Scientist: The target is a HIT domain-containing protein from Pezizomycotina fungi, possibly just one domain of it. Where does our 80-residue minibinder sit?

Target: MITFSTWQAFEDEHLDNKSLQLVIPKHHGAKLTDIPDDQLSEILPVVKKLASATGAENYNLLQNNGRLAHQVVDHVHFHMIPKPNPEEGMGIAWPAQKGDMDKLKQLHEALKSKM

Starting binder: GIEEELDAALKEMAKKVEKAMKEVKKKGPSQASIIKVQDVVVKELLKIFDLIDELDEDNNNVYVVYFSIDDPKKMKILRR

Colleague: Its strands pair with the target's N-terminal segment and the strand around Leu22, while a helix covers the sheet near His79. All structures here are models, and the binding outcomes drawn from them are predictions, not measurements. Replaced residues are the binder's; their contact partners are the target's.

Scientist: What about proline in place of Ile34, glutamate in place of Val62 and glutamine in place of Tyr63?

Colleague: Ile34 touches Leu20, Val62 meets Glu42 and Ile43, and Tyr63 pairs with Ile24's backbone. The round is predicted to diminish binding sharply. The pose shifts, with Gln63 pairing with Lys26. Glutamate probably suits the partly acidic, partly greasy patch poorly, and proline may strain the helix.

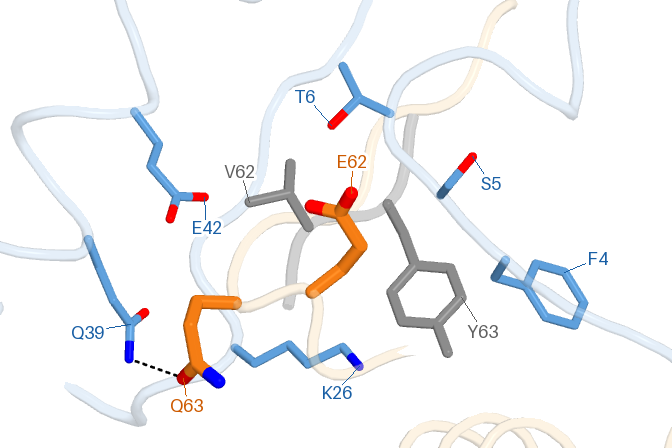
Gln63 and Glu62 near target Thr6, Lys26 and Gln39, with the old binder overlaid on the new pose (old side chains gray, new orange, target blue). Only one of the repeated predictions is pictured each time, with dashes for its possible hydrogen bonds; the text counts only contacts that most of the models share.

Scientist: And leucine in place of Pro29, threonine in place of Ser30 and phenylalanine in place of Asp56?

Colleague: None of the originals has a steady contact. The predicted effect is positive, making this the running best. Leu29 meets Pro84 and Glu88 and bonds to Gly89's backbone, Thr30 grazes Gly89, and Phe56 covers Phe4. Both new nonpolar contacts may contribute.

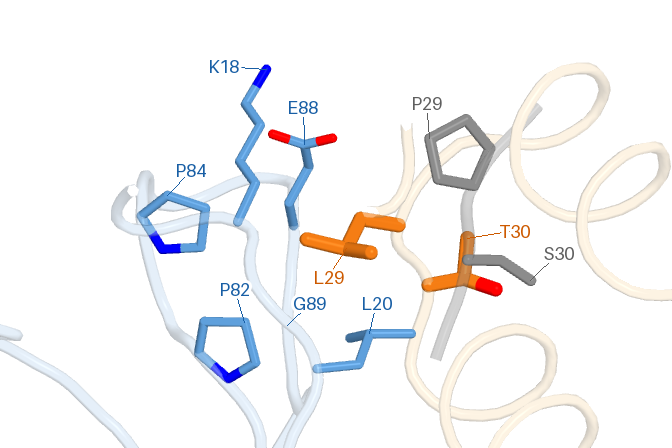
Leu29 and Thr30 near target Pro84, Glu88 and Gly89.

Scientist: Methionine in place of Leu29, isoleucine in place of Val37, arginine in place of Ile77?

Colleague: Leu29 holds that loop, Val37 brushes Leu20, and Ile77 rests on Ile2 and Phe4 while pairing with Thr3 and Ser5. This is expected to hurt badly. Met29 loses Pro84, and Ile37 and Arg77 lack steady contacts. Losing the N-terminal grip likely matters most.

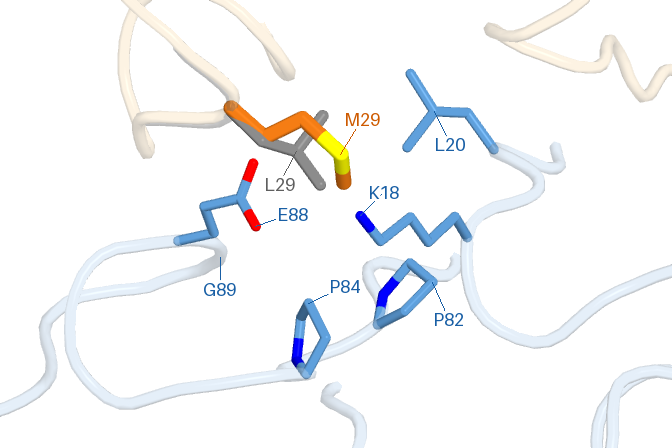
Met29 near target Pro84, Glu88 and Gly89.

Scientist: How about glycine in place of Ala9, glutamate in place of Phe49 and arginine in place of Lys73?

Colleague: Ala9 has no partner, Phe49 touches Ile24 and Lys26, and Lys73 pairs with Met1. Predicted binding is about unchanged, so the running best stays. Glu49 hydrogen-bonds to His28 and Arg73 adds backbone pairing with Ile2, perhaps offsetting lost packing.

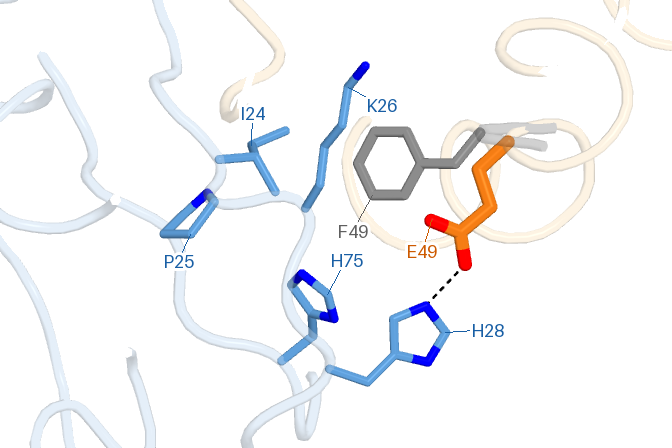
Glu49 near target Ile24, Lys26 and His28.

Scientist: Leucine in place of Ile34, proline in place of Asp50, histidine in place of Asn61 and glutamine in place of Arg79?

Colleague: The originals contact, respectively, Leu20 and Ile81; Lys26; Lys26, Gln39 and Glu42; and Ser5 and Trp7. This version is predicted to bind worse. His61 keeps its partners, but Leu34 loses Ile81 and Gln79 loses Trp7. Pro50 forfeits a salt bridge and may distort its helix.

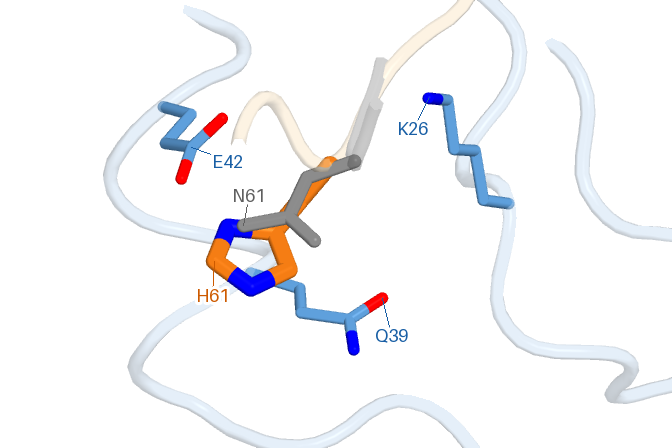
His61 near target Lys26, Gln39 and Glu42.

Scientist: What of isoleucine in place of Leu6, phenylalanine in place of Gln38 and tyrosine in place of Ile52?

Colleague: Leu6 and Ile52 touch Phe4. Gln38 hydrogen-bonds to His79 and the backbones of Gln21 and Met80. The predicted effect is strongly negative. Ile6 keeps Phe4, but Tyr52 loses it. Phe38 packs widely yet cannot make those bonds, probably leaving polar groups unsatisfied.

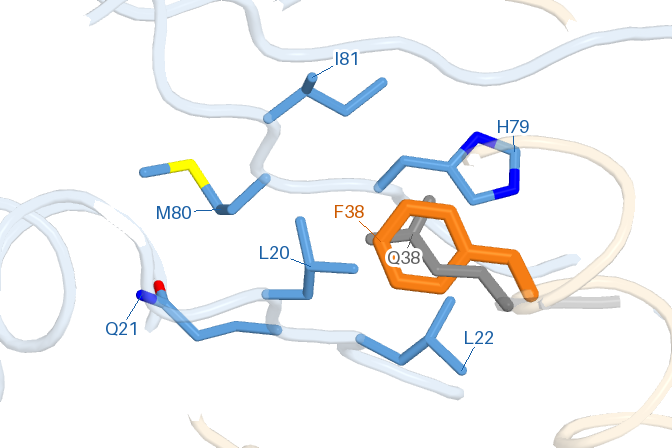
Phe38 near target Gln21, His79 and Met80.

Scientist: Tryptophan in place of Gln38, asparagine in place of Ser68, glutamate in place of Ile77?

Colleague: Gln38 has those bonds, Ser68 grazes Ser19, and Ile77 grips the N-terminal segment. Predicted binding falls steeply. Asn68 bonds to Asp16, but Trp38 only packs, and Glu77 keeps just Phe4. Either loss could be responsible.

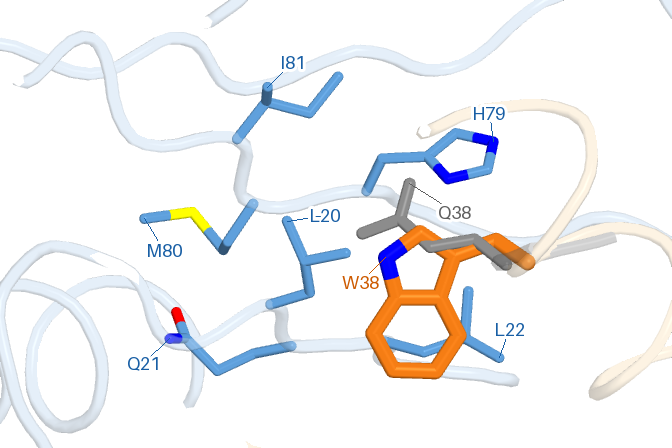
Trp38 near target Leu20, Leu22 and His79.

Scientist: Suppose leucine in place of Ile52, aspartate in place of Asn61 and phenylalanine in place of Val65?

Colleague: Ile52 touches Phe4, Asn61 bonds to Lys26 and Glu42, and Val65 pairs with Leu22. Little change is predicted, and nothing carries forward. Leu52 keeps Phe4, and both backbone pairings survive. Phe65 reaches Ile2, possibly balancing Asp61's repulsion from Asp38 and Glu42.

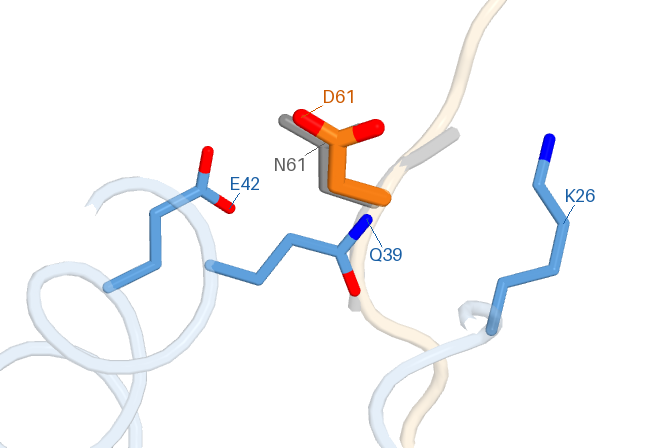
Asp61 near target Lys26, Gln39 and Glu42.

Scientist: Glutamate in place of Ile52, leucine in place of Lys76, tyrosine in place of Arg79?

Colleague: Ile52 lies on Phe4, Lys76 skims Thr3, and Arg79 pairs with Ser5 and Trp7. Together these are expected to hurt. Leu76 packs against Thr3 and Tyr79 against Phe4, but Tyr79 loses Trp7. Glu52 scarcely reaches Phe4, whose ring probably prefers nonpolar neighbours.

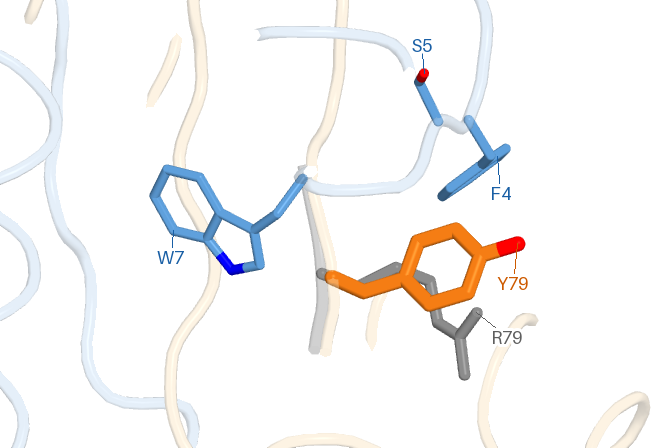
Tyr79 near target Phe4, Ser5 and Trp7.

Scientist: And aspartate in place of Ala14, tyrosine in place of Leu29, alanine in place of Asn61 and proline in place of Ile77?

Colleague: Ala14 touches Ile2, Leu29 the Gly89 loop, Asn61 Lys26 and Glu42, and Ile77 the N-terminal segment. The design is predicted to bind far worse. Tyr29 gains contacts and Ala61 keeps its partners, but Asp14 hardly meets Ile2. Pro77, lacking an amide hydrogen, loses the strand pairing, a likely cause.

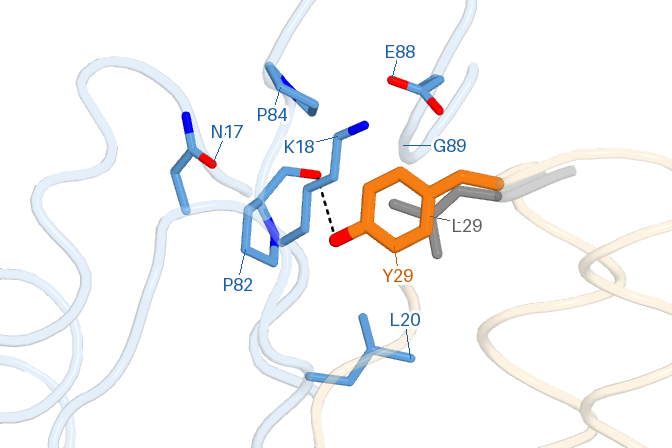
Tyr29 near target Pro82, Pro84 and Gly89.

Scientist: Leucine in place of Ala14, histidine in place of Asn59, leucine in place of Val62 and arginine in place of Lys76?

Colleague: Ala14 touches Ile2 and Val62 meets Glu42 and Ile43; Asn59 and Lys76 graze Lys26 and Thr3, respectively. The round is predicted to boost binding and becomes the running best. Leu14 keeps Ile2, His59 sits free, Leu62 adds Pro25, and Arg76 bonds to Thr3 and forms a salt bridge with Glu13. Fuller packing and charge pairing may share the credit.

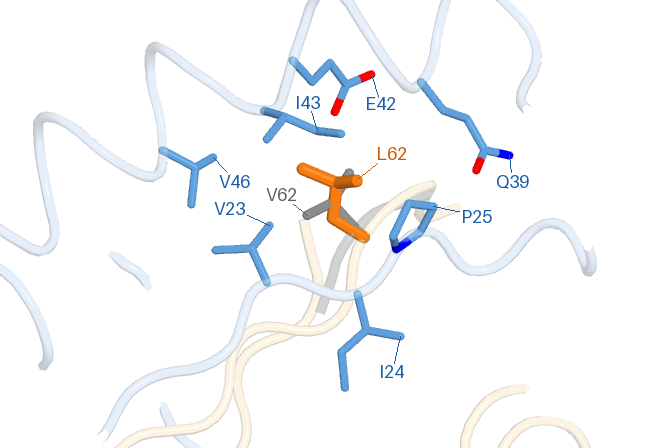
Leu62 near target Pro25, Glu42 and Ile43.

Scientist: What about glycine in place of Met13, serine in place of Asn60, alanine in place of Ser68 and glutamate in place of Arg80?

Colleague: In order, they touch Ile2, brush Lys26, bond to Asp16 and rest on Trp7. This is expected to hurt greatly. Ser60 bonds to Lys26, but Gly13 and Ala68 lose their partners and Glu80 nearly does. Glycine may also loosen the helix.

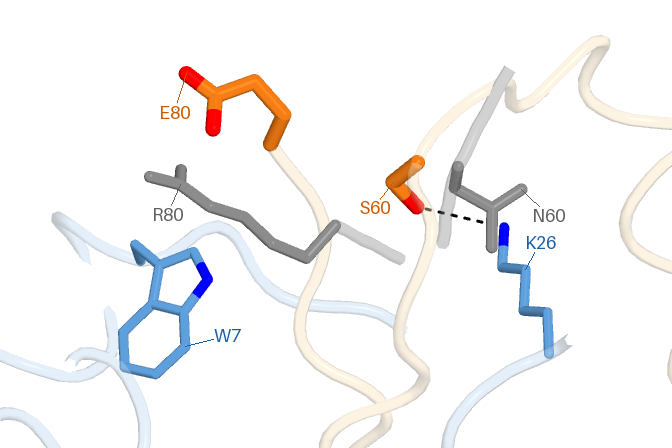
Glu80 and Ser60 near target Trp7 and Lys26, with the old binder overlaid on the new pose.

Scientist: Glycine in place of Asn60, glutamine in place of Tyr66, arginine in place of Lys74?

Colleague: Asn60 and Lys74 skim Lys26 and Met1, respectively. Tyr66 nestles against Phe10, Leu15 and Gln21 and bonds to Glu13. The predicted effect is negative. Gly60 bonds to Lys26 and Arg74 stays peripheral. Gln66 bonds to Gln21 instead of Glu13 and probably fills the space less well.

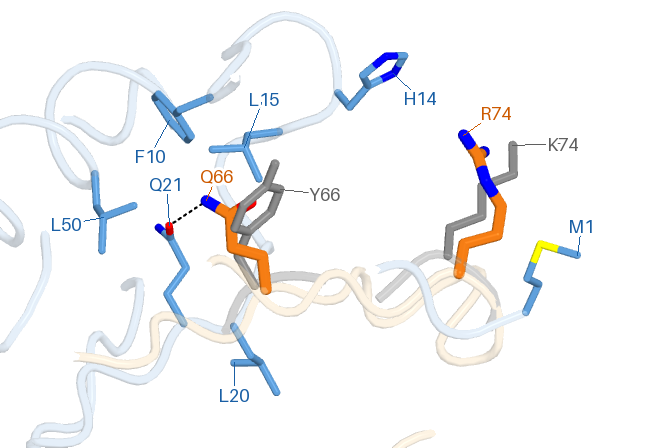
Gln66 and Arg74 near target Met1, Phe10, Leu15 and Gln21.

Scientist: Glycine in place of Asn60, arginine in place of Tyr66, glutamate in place of Leu78 and glutamine in place of Arg79?

Colleague: Asn60 and Tyr66 sit as before, Leu78 covers Ser5, Thr6 and Phe10, and Arg79 grazes Phe4 and Trp7. These are predicted to diminish binding, although Arg66 forms a salt bridge with Glu13, and Gly60 and Gln79 bond to Lys26. Glu78 loses Thr6, and two charges beside Phe10 may be costly.

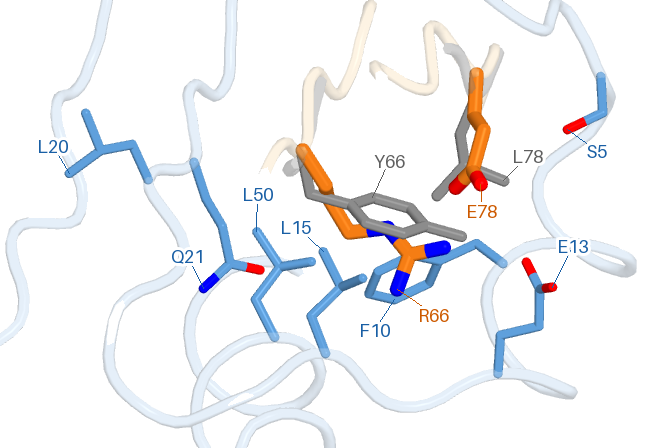
Arg66 and Glu78 near target Ser5, Phe10 and Glu13.

Scientist: How about isoleucine in place of Val65, with glutamine in place of both Arg79 and Arg80?

Colleague: Val65 pairs with Leu22, Arg79 is marginal, and Arg80 lies on Trp7. Predicted binding is much worse. Ile65 adds packing on Leu22 and Ile24, Gln79 pairs with Ser5, and Gln80 largely leaves Trp7. These contacts don't explain so large a drop.

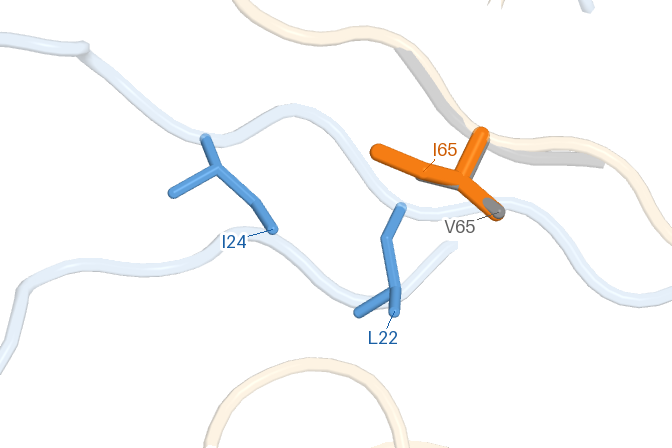
Ile65 near target Leu22 and Ile24.

Scientist: And glutamine in place of each of Tyr66, Arg79 and Arg80?

Colleague: They start against Phe10 and Glu13, loosely near Phe4, and on Trp7, respectively. This is expected to hurt. Gln66 trades Glu13 for Ser19, Gln79 pairs with Ser5, and Gln80 loses Trp7. Arginine's flat, charged tip may suit that ring better.

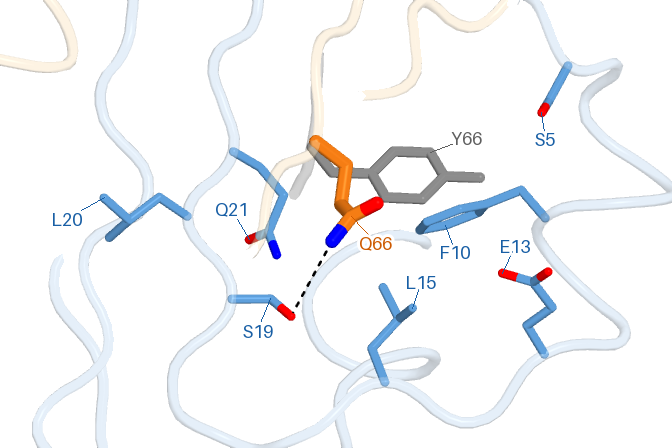
Gln66 near target Phe10, Leu15 and Ser19.

Scientist: Lysine in place of Ile34, glutamate in place of Gln38, proline in place of Asp39 and serine in place of Leu78?

Colleague: Ile34 touches Leu20, Ile81 and Gly89, Gln38 makes its hydrogen bonds, Asp39 bonds to His77, and Leu78 covers Phe10. The predicted effect is heavily negative. Ser78 gains backbone bonds, but Lys34 keeps only Ile81 and Pro39 loses His77. Glu38 retains His79 but loses both backbone partners, plausibly because it lacks glutamine's donor group.

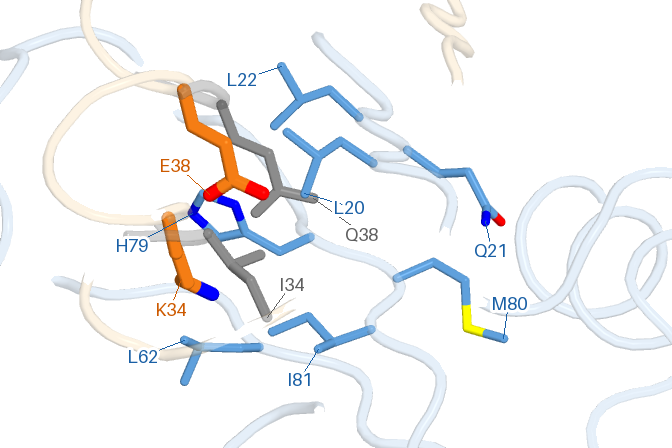
Glu38 and Lys34 near target Gln21, His79, Met80 and Ile81.

Scientist: Aspartate in place of Leu62, methionine in place of Val64, histidine in place of Ser68, arginine in place of Lys73?

Colleague: Leu62 meets Pro25, Glu42 and Ile43; Val64 meets Trp7, Val46 and Leu50; Ser68 bonds to Asp16; Lys73 pairs with Met1 and Ile2. This is predicted to bind far worse. Asp62 leaves its patch, Met64 moves in, and the strand pairing slips. His68 touches Leu15 and Arg73 loses contact. As with glutamate earlier, an acid near target Glu42 may be to blame.

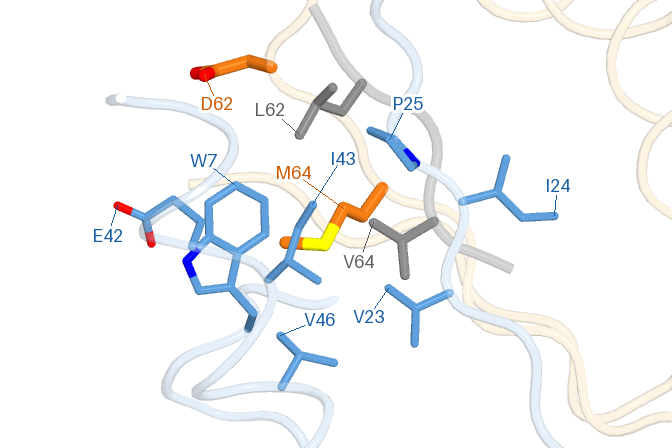
Met64 and Asp62 near target Trp7, Glu42 and Ile43, with the old binder overlaid on the new pose.

Scientist: Which design is best overall?

Colleague: The one carrying Leu29, Thr30 and Phe56, then Leu14, His59, Leu62 and Arg76. It is predicted to bind far better than the start, with a confidently modelled interface.

Final binder: GIEEELDAALKEMLKKVEKAMKEVKKKGLTQASIIKVQDVVVKELLKIFDLIDELFEDHNNLYVVYFSIDDPKKMRILRR

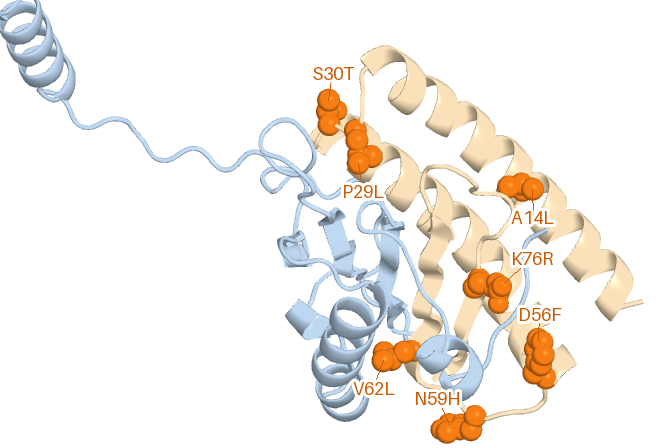
The final complex, target pale blue and binder pale orange, with side chains differing from the start as orange spheres.

Scientist: So what does this target want?

Colleague: Replacements came in groups, so individual roles are inferred. The predictions favor intact backbone pairing along binder positions 61–67 and 73–77, with nonpolar side chains at 13, 14, 52, 56 and 77 around target Ile2 and Phe4. They favor leucine at binder 29 and 62, isoleucine at 34, and glutamine at 38 for its hydrogen bonds. Tyr66 and Leu78 suit target Phe10, while Arg76 and Arg80 suit target Glu13 and Trp7. They disfavor acids at binder 62, aromatic rings at 38, charges at 77, and prolines within the contacting helix or strands.